Interviewer: How does a small protein grip a site where exposed aromatic rings lie among positively charged side chains? The target is a DUF1801 domain-containing protein, and the binder is a 63-residue minibinder.

Target: MERFVPENFADYARHADKNARAPLREMRAAIKRAAPRAEERISYKIPAFSQNGTVLVWFAAFKSHIGFYPGAATIAAFEKELTSYKHAKGSVRFPLERPLPVALVQRMVKFRLRASTRSRARSNRSGTYGE

Starting binder: MKIIFKDKEAAEKFIDQIEELNKKPKEEGANLIVGLMEDSGYEAEARFDEEEGVFIFEFKRIQ

Predicted structure:
Amino acid sequence: MERFVPENFADYARHADKNARAPLREMRAAIKRAAPRAEERISYKIPAFSQNGTVLVWFAAFKSHIGFYPGAATIAAFEKELTSYKHAKGSVRFPLERPLPVALVQRMVKFRLRASTRSRARSNRSGTYGE
Amino acid sequence: MKIIFKDKEAAEKFIDQIEELNKKPKEEGANLIVGLMEDSGYEAEARFDEEEGVFIFEFKRIQ
Repeated sequence: MERFVPENFADYARHADKNARAPLREMRAAIKRAAPRAEERISYKIPAFSQNGTVLVWFAAFKSHIGFYPGAATIAAFEKELTSYKHAKGSVRFPLERPLPVALVQRMVKFRLRASTRSRARSNRSGTYGE
Repeated sequence: MKIIFKDKEAAEKFIDQIEELNKKPKEEGANLIVGLMEDSGYEAEARFDEEEGVFIFEFKRIQ
């Protein structure tokens, strides 16, 4: 690296390995469809989607997989559906040699969005201005 | 924040992400960095040290 900081998703994908570019675009599209109001950004040097001041998910390309980082609570909630994928507390790997599980990705994003919205509402309604 | 580097290349590869977390420490950021390290071929752990109020990262390259 590595002092390169991508300006946006297109810049990130252009510097990724060729075999990861289509999977990256597919992941981006899946997330956007699941959270159409989310804003794209680069966070921790990788693509992310944020909504209501909270990052929903990050994702990144590696040599043989896409890393997906939807938060630890989301990983825990989908543990049974993730048994065929290598995963850890806050991460799951989607191998480049397999089709991206778009429906699963979208369900995880929607779960994260609901949890994020509930948490923000509670914070804003704790006797303070609701933004 | 206390950071334990057992692999110089790992430290250099992720120094910017770790610096970003250090400016605004959050558990979610720590979990992300651990995930990125593991996906890059390192064993990585983070734990919160309640006495010092910091995240401690330990990582080493997987052979």

Designer: It starts with a nonpolar patch bordered by acids. On the binder's second helix, Leu32, Ile33 and Leu36 cover target Tyr44, Ile46, Trp58 and Tyr69. Binder Asp16, Glu27, Glu28 and Asp39 pair with target arginines and lysines. Every structure and outcome here comes from a prediction model, with no lab measurement.

Interviewer: Which direction does binding move with the binder substitutions K13L, L32Q, G35L and D39Q?

Designer: Sharply downward in the prediction, with no reliable bound arrangement. Binder Leu32 loses its nonpolar fit against target Tyr44, Trp58 and Tyr69, and Gln39 lacks the charge that pairs with target Arg93. Either could be costly, as could added bulk at binder position 35.

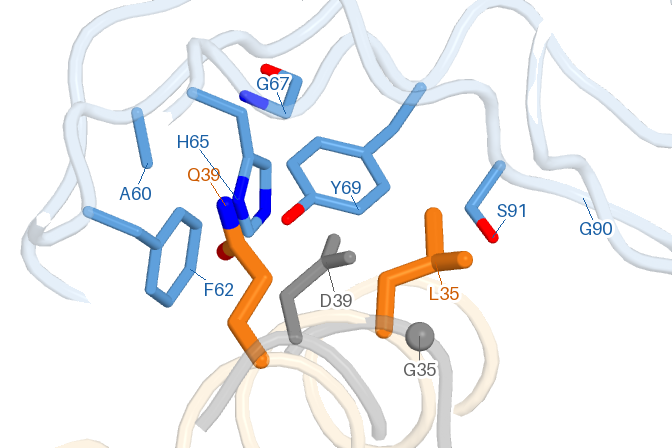
D39Q and G35L overlaid on the earlier pose near target Phe62, His65 and Tyr69, with old side chains gray, new ones orange and target residues blue. Throughout, dashed lines are the polar contacts of just the one model drawn; the text goes by what most predictions agree on, which may be fewer bonds.

Interviewer: Do E38D and D39Y compromise recognition of the target?

Designer: Yes, predicted recognition is badly compromised, and the model cannot place the binder. Binder Asp39 hydrogen-bonds to target His65 and Tyr69 and forms a salt bridge with Arg93. A bulky, neutral tyrosine probably cannot serve that network, though shortening binder Glu38 may contribute.

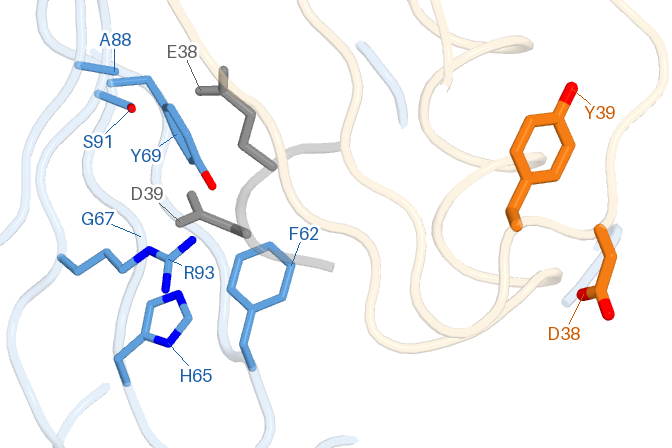
D39Y and E38D overlaid on the earlier pose near target His65, Tyr69 and Arg93.

Interviewer: Where does the variant with N31D and S40A land relative to the running best?

Designer: Above it in the prediction, so both carry forward. Binder Asp31 keeps asparagine's contact with target Lys89 and adds a salt bridge, while Ala40 rests against target Phe62, which serine only grazes. Either may help, even though binder Gln17 loses its hydrogen bond to the target Tyr44 backbone.

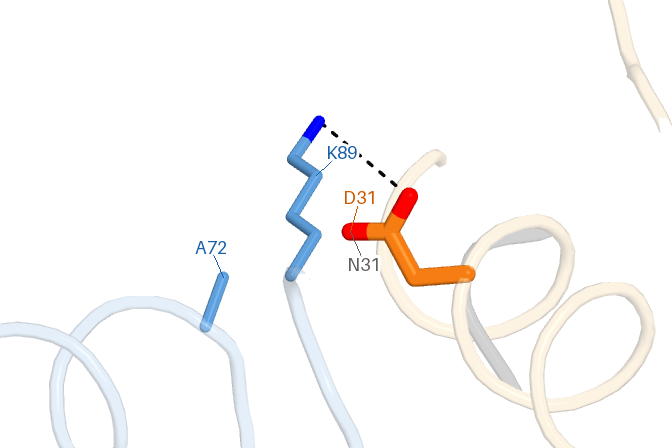
N31D beside target Ala72 and Lys89.

Interviewer: Can you check whether E27D with D31N gives the target a stronger partner?

Designer: No, a far weaker one is predicted, without a dependable pose. Both binder positions form salt bridges with target Lys89 in the running best. Shortening one acid and neutralizing the other plausibly loosens that hold.

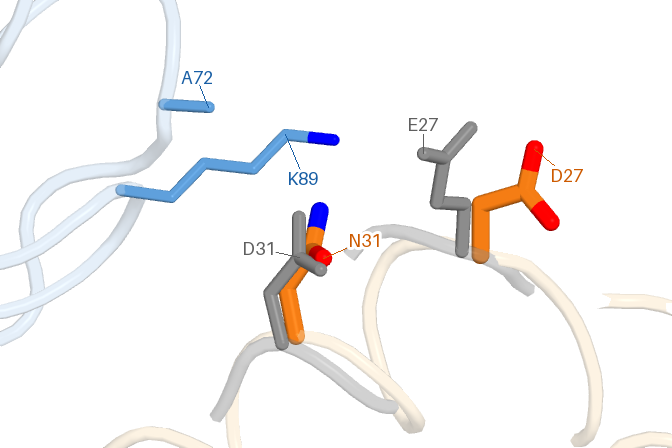
D31N and E27D beside target Ala72 and Lys89.

Interviewer: Does binding survive Q17Y and D31N intact?

Designer: No, predicted binding weakens greatly, and the placement is uncertain. Binder Gln17 lies against target Tyr44 and Lys45, where a ring may not fit. The charge at binder position 31 also goes, but the starting design docks with asparagine there, so that seems an incomplete explanation.

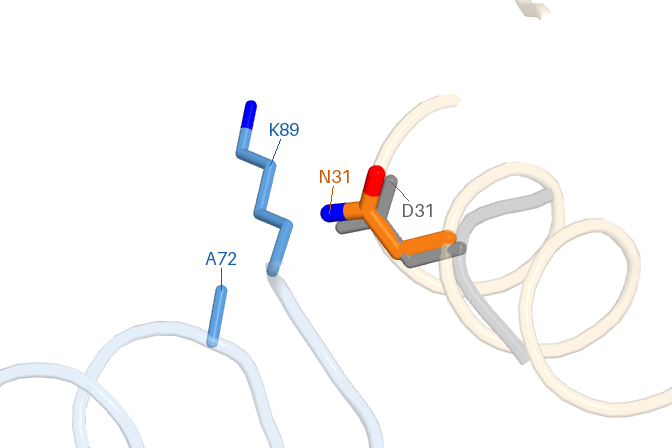
D31N near target Ala72 and Lys89.

Interviewer: Which way does binding move with E28D and E38K?

Designer: Steeply downward, by prediction. Binder Asp28 still pairs with target Arg112 but loses glutamate's packing on Trp58. Binder Lys38 keeps the backbone hydrogen bond to target Arg93, yet brings positive charge near it. Lost packing or repulsion could be responsible, and regaining binder Gln17's hydrogen bond does not compensate.

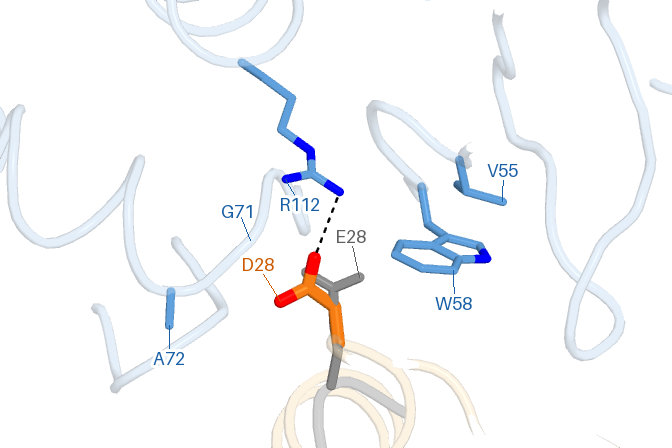
E28D near target Trp58 and Arg112.

Interviewer: Do I15V, E28V, L32V and I33L compromise recognition?

Designer: Yes, severely in the model, which finds no convincing complex. Binder Val28 cannot form a salt bridge with target Arg112, and Val32 has less reach toward the aromatic rings than leucine. Binder positions 15 and 33, which touch target Arg3 and Tyr44 respectively, also change shape, so the blame cannot be divided.

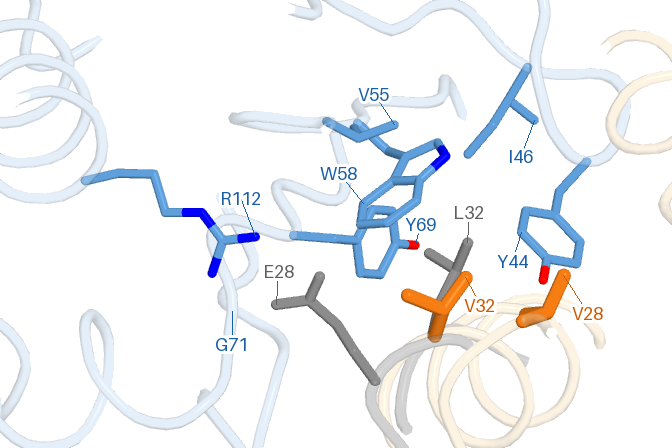
L32V and E28V overlaid on the earlier pose near target Tyr44, Trp58, Tyr69 and Arg112.

Interviewer: Where does the variant with D16L, E27I, D31Y and D39N land?

Designer: Far below the running best in the prediction. Binder Leu16 still touches target Arg3 and Lys45, Tyr31 hydrogen-bonds to target Lys89, and Asn39 keeps a hydrogen bond to target His65. But the salt bridges at all the substituted positions vanish, as does binder Glu28's with target Arg112. Neutral contacts appear to be poor replacements.

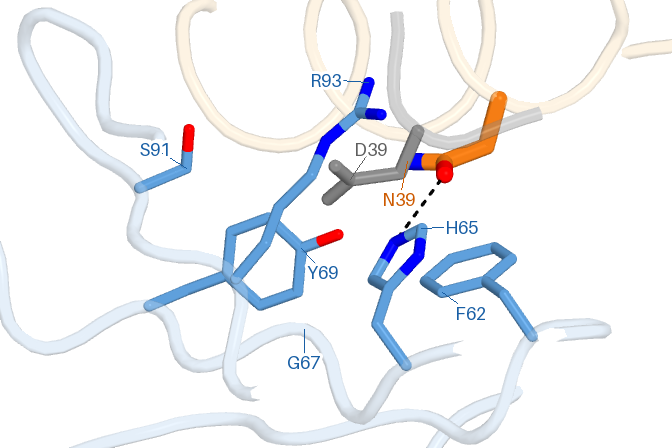
D39N near target Phe62, His65, Tyr69 and Arg93.

Interviewer: Do D16N, L21M, E27N and I33L give the target a stronger partner?

Designer: No, the model expects a much weaker one and settles on no trustworthy pose. The amides remove charges that pair with target Arg3, Lys45 and Lys89. Binder Leu21 and Ile33 both lean on target Tyr44, so altered packing may add to the cost.

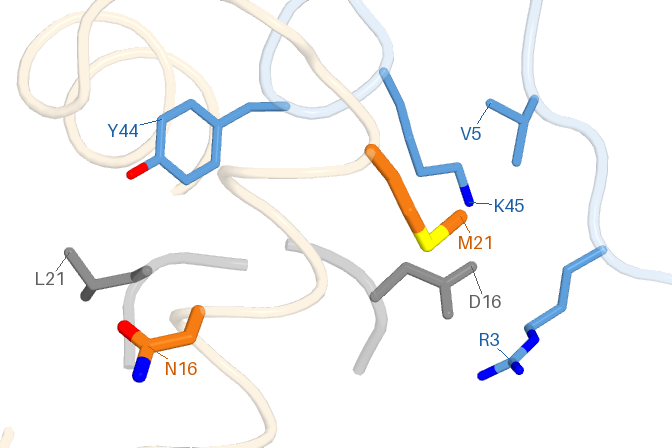
D16N and L21M overlaid on the earlier pose near target Arg3, Tyr44 and Lys45.

Interviewer: Does binding survive K6S, K26T, A40S and E45K intact?

Designer: Yes, and it is predicted to improve, making this the running best. Binder positions 6, 26 and 45 have no lasting target contact before or after. Binder Ser40 again only brushes target Phe62, while Gln17 recovers its hydrogen bond to the target Tyr44 backbone. These contacts do not clearly explain the gain, but Ala40 appears dispensable.

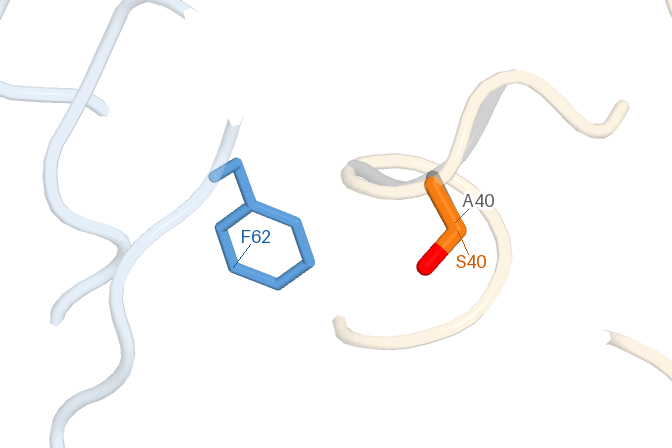
A40S beside target Phe62.

Interviewer: Which direction does binding move with I3V and R61K?

Designer: Nowhere; the prediction stays about flat, and neither is kept. Both are conservative substitutions, in a binder loop and strand that do not engage the target.

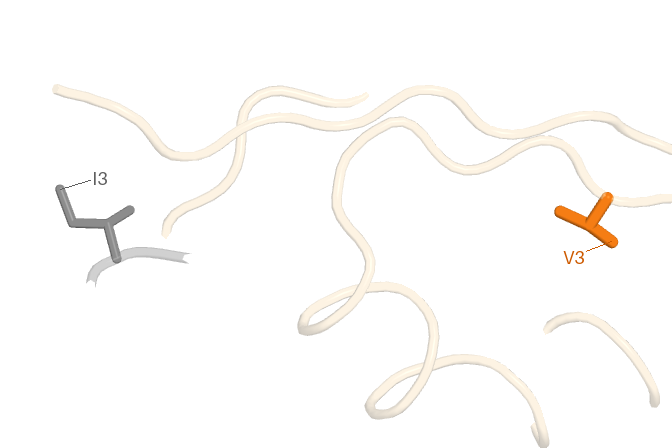
I3V with the old binder overlaid on the new pose, and no target residue close enough to draw.

Interviewer: Do T26S and E38Y compromise recognition?

Designer: Yes, predicted recognition declines. Binder position 26 stays out of contact, and Tyr38 retains the backbone hydrogen bond to target Arg93. The contacts leave this unexplained, though losing negative charge near that arginine is a possible cause.

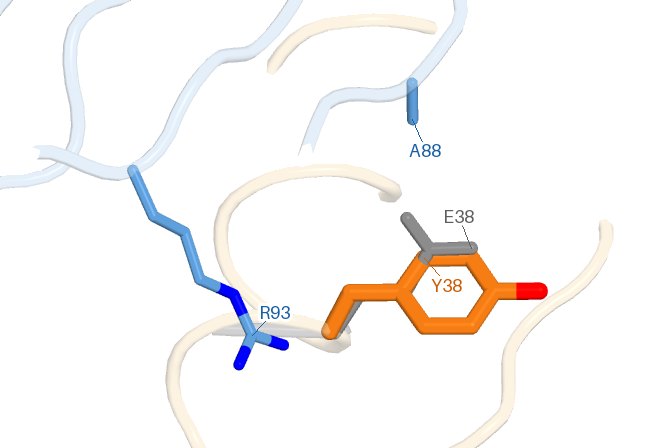
E38Y near target Ala88 and Arg93.

Interviewer: Where does the variant with E28W and D31W land?

Designer: Below the running best, as modelled. Binder Trp28 spreads across target Val55, Leu56, Trp58, Pro70, Gly71 and Arg112, and Trp31 lies on target Lys89. Both lose their salt bridges, the binder shifts, and its Glu27 also parts from target Lys89. Broader packing apparently does not repay the lost charge pairing.

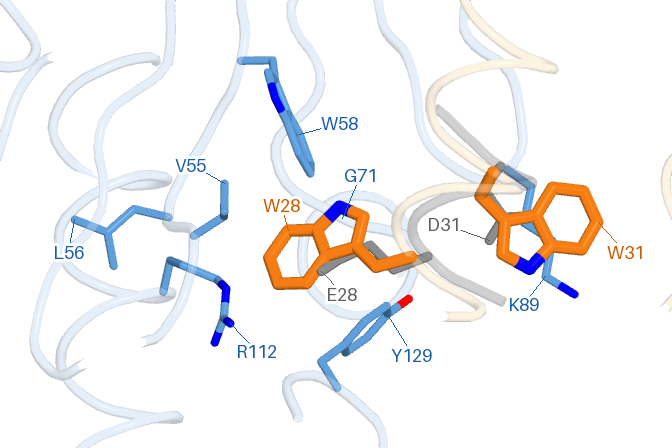
E28W and D31W near target Trp58, Lys89 and Arg112.

Interviewer: Do M37A and F55Y give the target a stronger partner?

Designer: Yes, a stronger one is predicted, and it becomes the running best. Neither binder position, in the second helix and second strand respectively, holds a persistent target contact before or after. An effect on the binder's own fold is conceivable, but the interface offers no explanation.

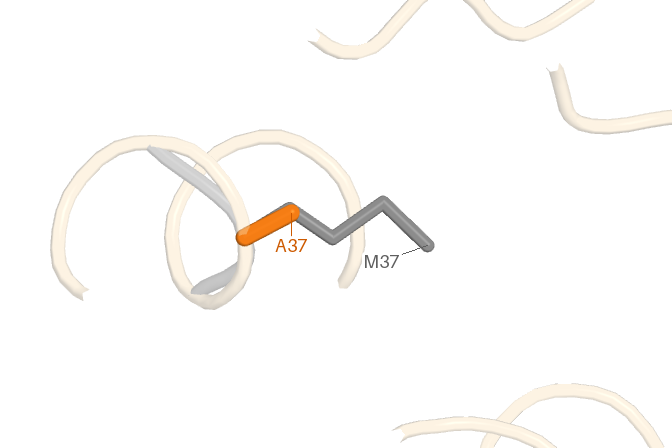
M37A, with no target residue close enough to draw.

Interviewer: Does binding survive G29L and G35L intact?

Designer: No, predicted binding drops steeply, leaving no credible pose. Binder Gly29 just grazes target Tyr44, and Gly35 skims target Tyr69 and Ser91. Glycine probably lets the helix approach closely, so leucine at either position may prop the surfaces apart.

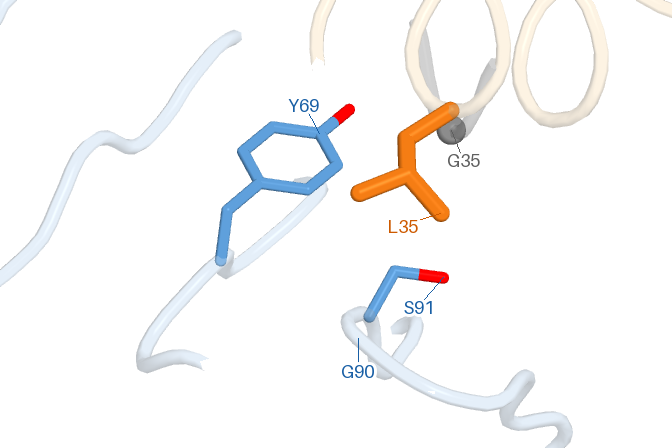
G35L near target Tyr69, Gly90 and Ser91.

Interviewer: Which direction does binding move with D16W and D39L?

Designer: Far downward in the prediction, with the docking unresolved. Binder Asp16 pairs with target Arg3 and Lys45, and Asp39 with target Arg93. Neither replacement offers a negative charge, and leucine cannot supply the hydrogen bonds to target His65 and Tyr69, which likely matters too.

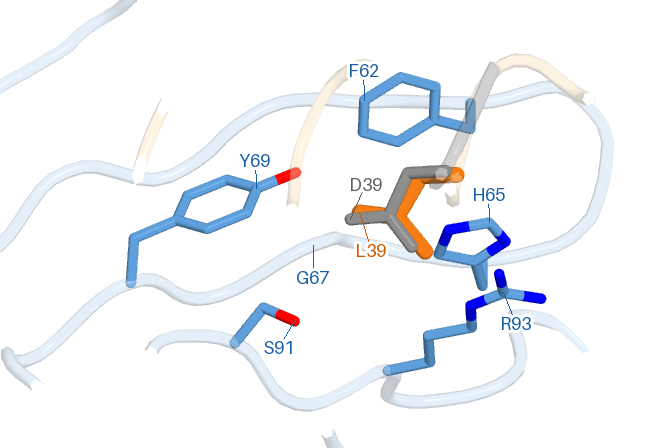
D39L overlaid on the earlier pose near target His65, Tyr69 and Arg93.

Interviewer: Which design comes out best overall?

Designer: The one carrying K6S, K26T, N31D, M37A, E45K and F55Y. Its predicted binding is far better than the start's, and its interface is modelled with confidence.

Final binder: MKIIFSDKEAAEKFIDQIEELNKKPTEEGADLIVGLAEDSGYEAKARFDEEEGVYIFEFKRIQ

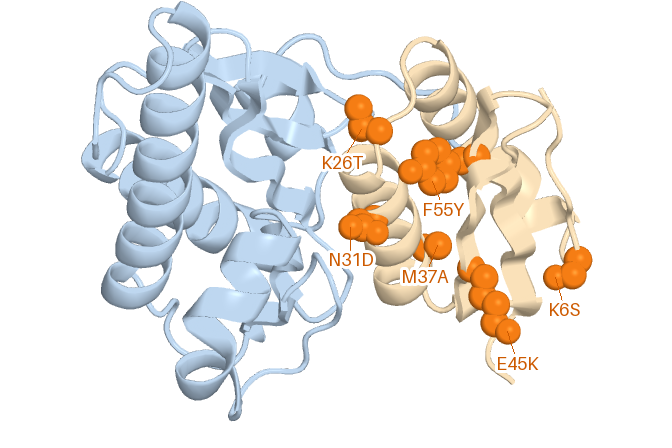
The final complex, with the target pale blue, the binder pale orange and side chains that differ from the start as orange spheres.

Interviewer: What does this target want from a binder?

Designer: The predictions favor acids facing its basic residues: binder Asp16 for target Arg3 and Lys45, Glu27 and Asp31 for target Lys89, and Glu28 for target Arg112, with enough length to touch Trp58. Binder Asp39 suits the target's His65, Tyr69 and Arg93, and Glu38 is worth keeping nearby.

Between these, they favor aliphatic binder residues, Leu21, Leu32, Ile33 and Leu36, over the target's aromatic patch, with Gln17 and Glu20 alongside target Tyr44 and glycine at binder positions 29 and 35. They disfavor trading the acids for neutral or bulky groups, shrinking Leu32, and enlarging the glycines. Because every variant combines substitutions, these are inferred preferences, and no single residue's contribution is isolated.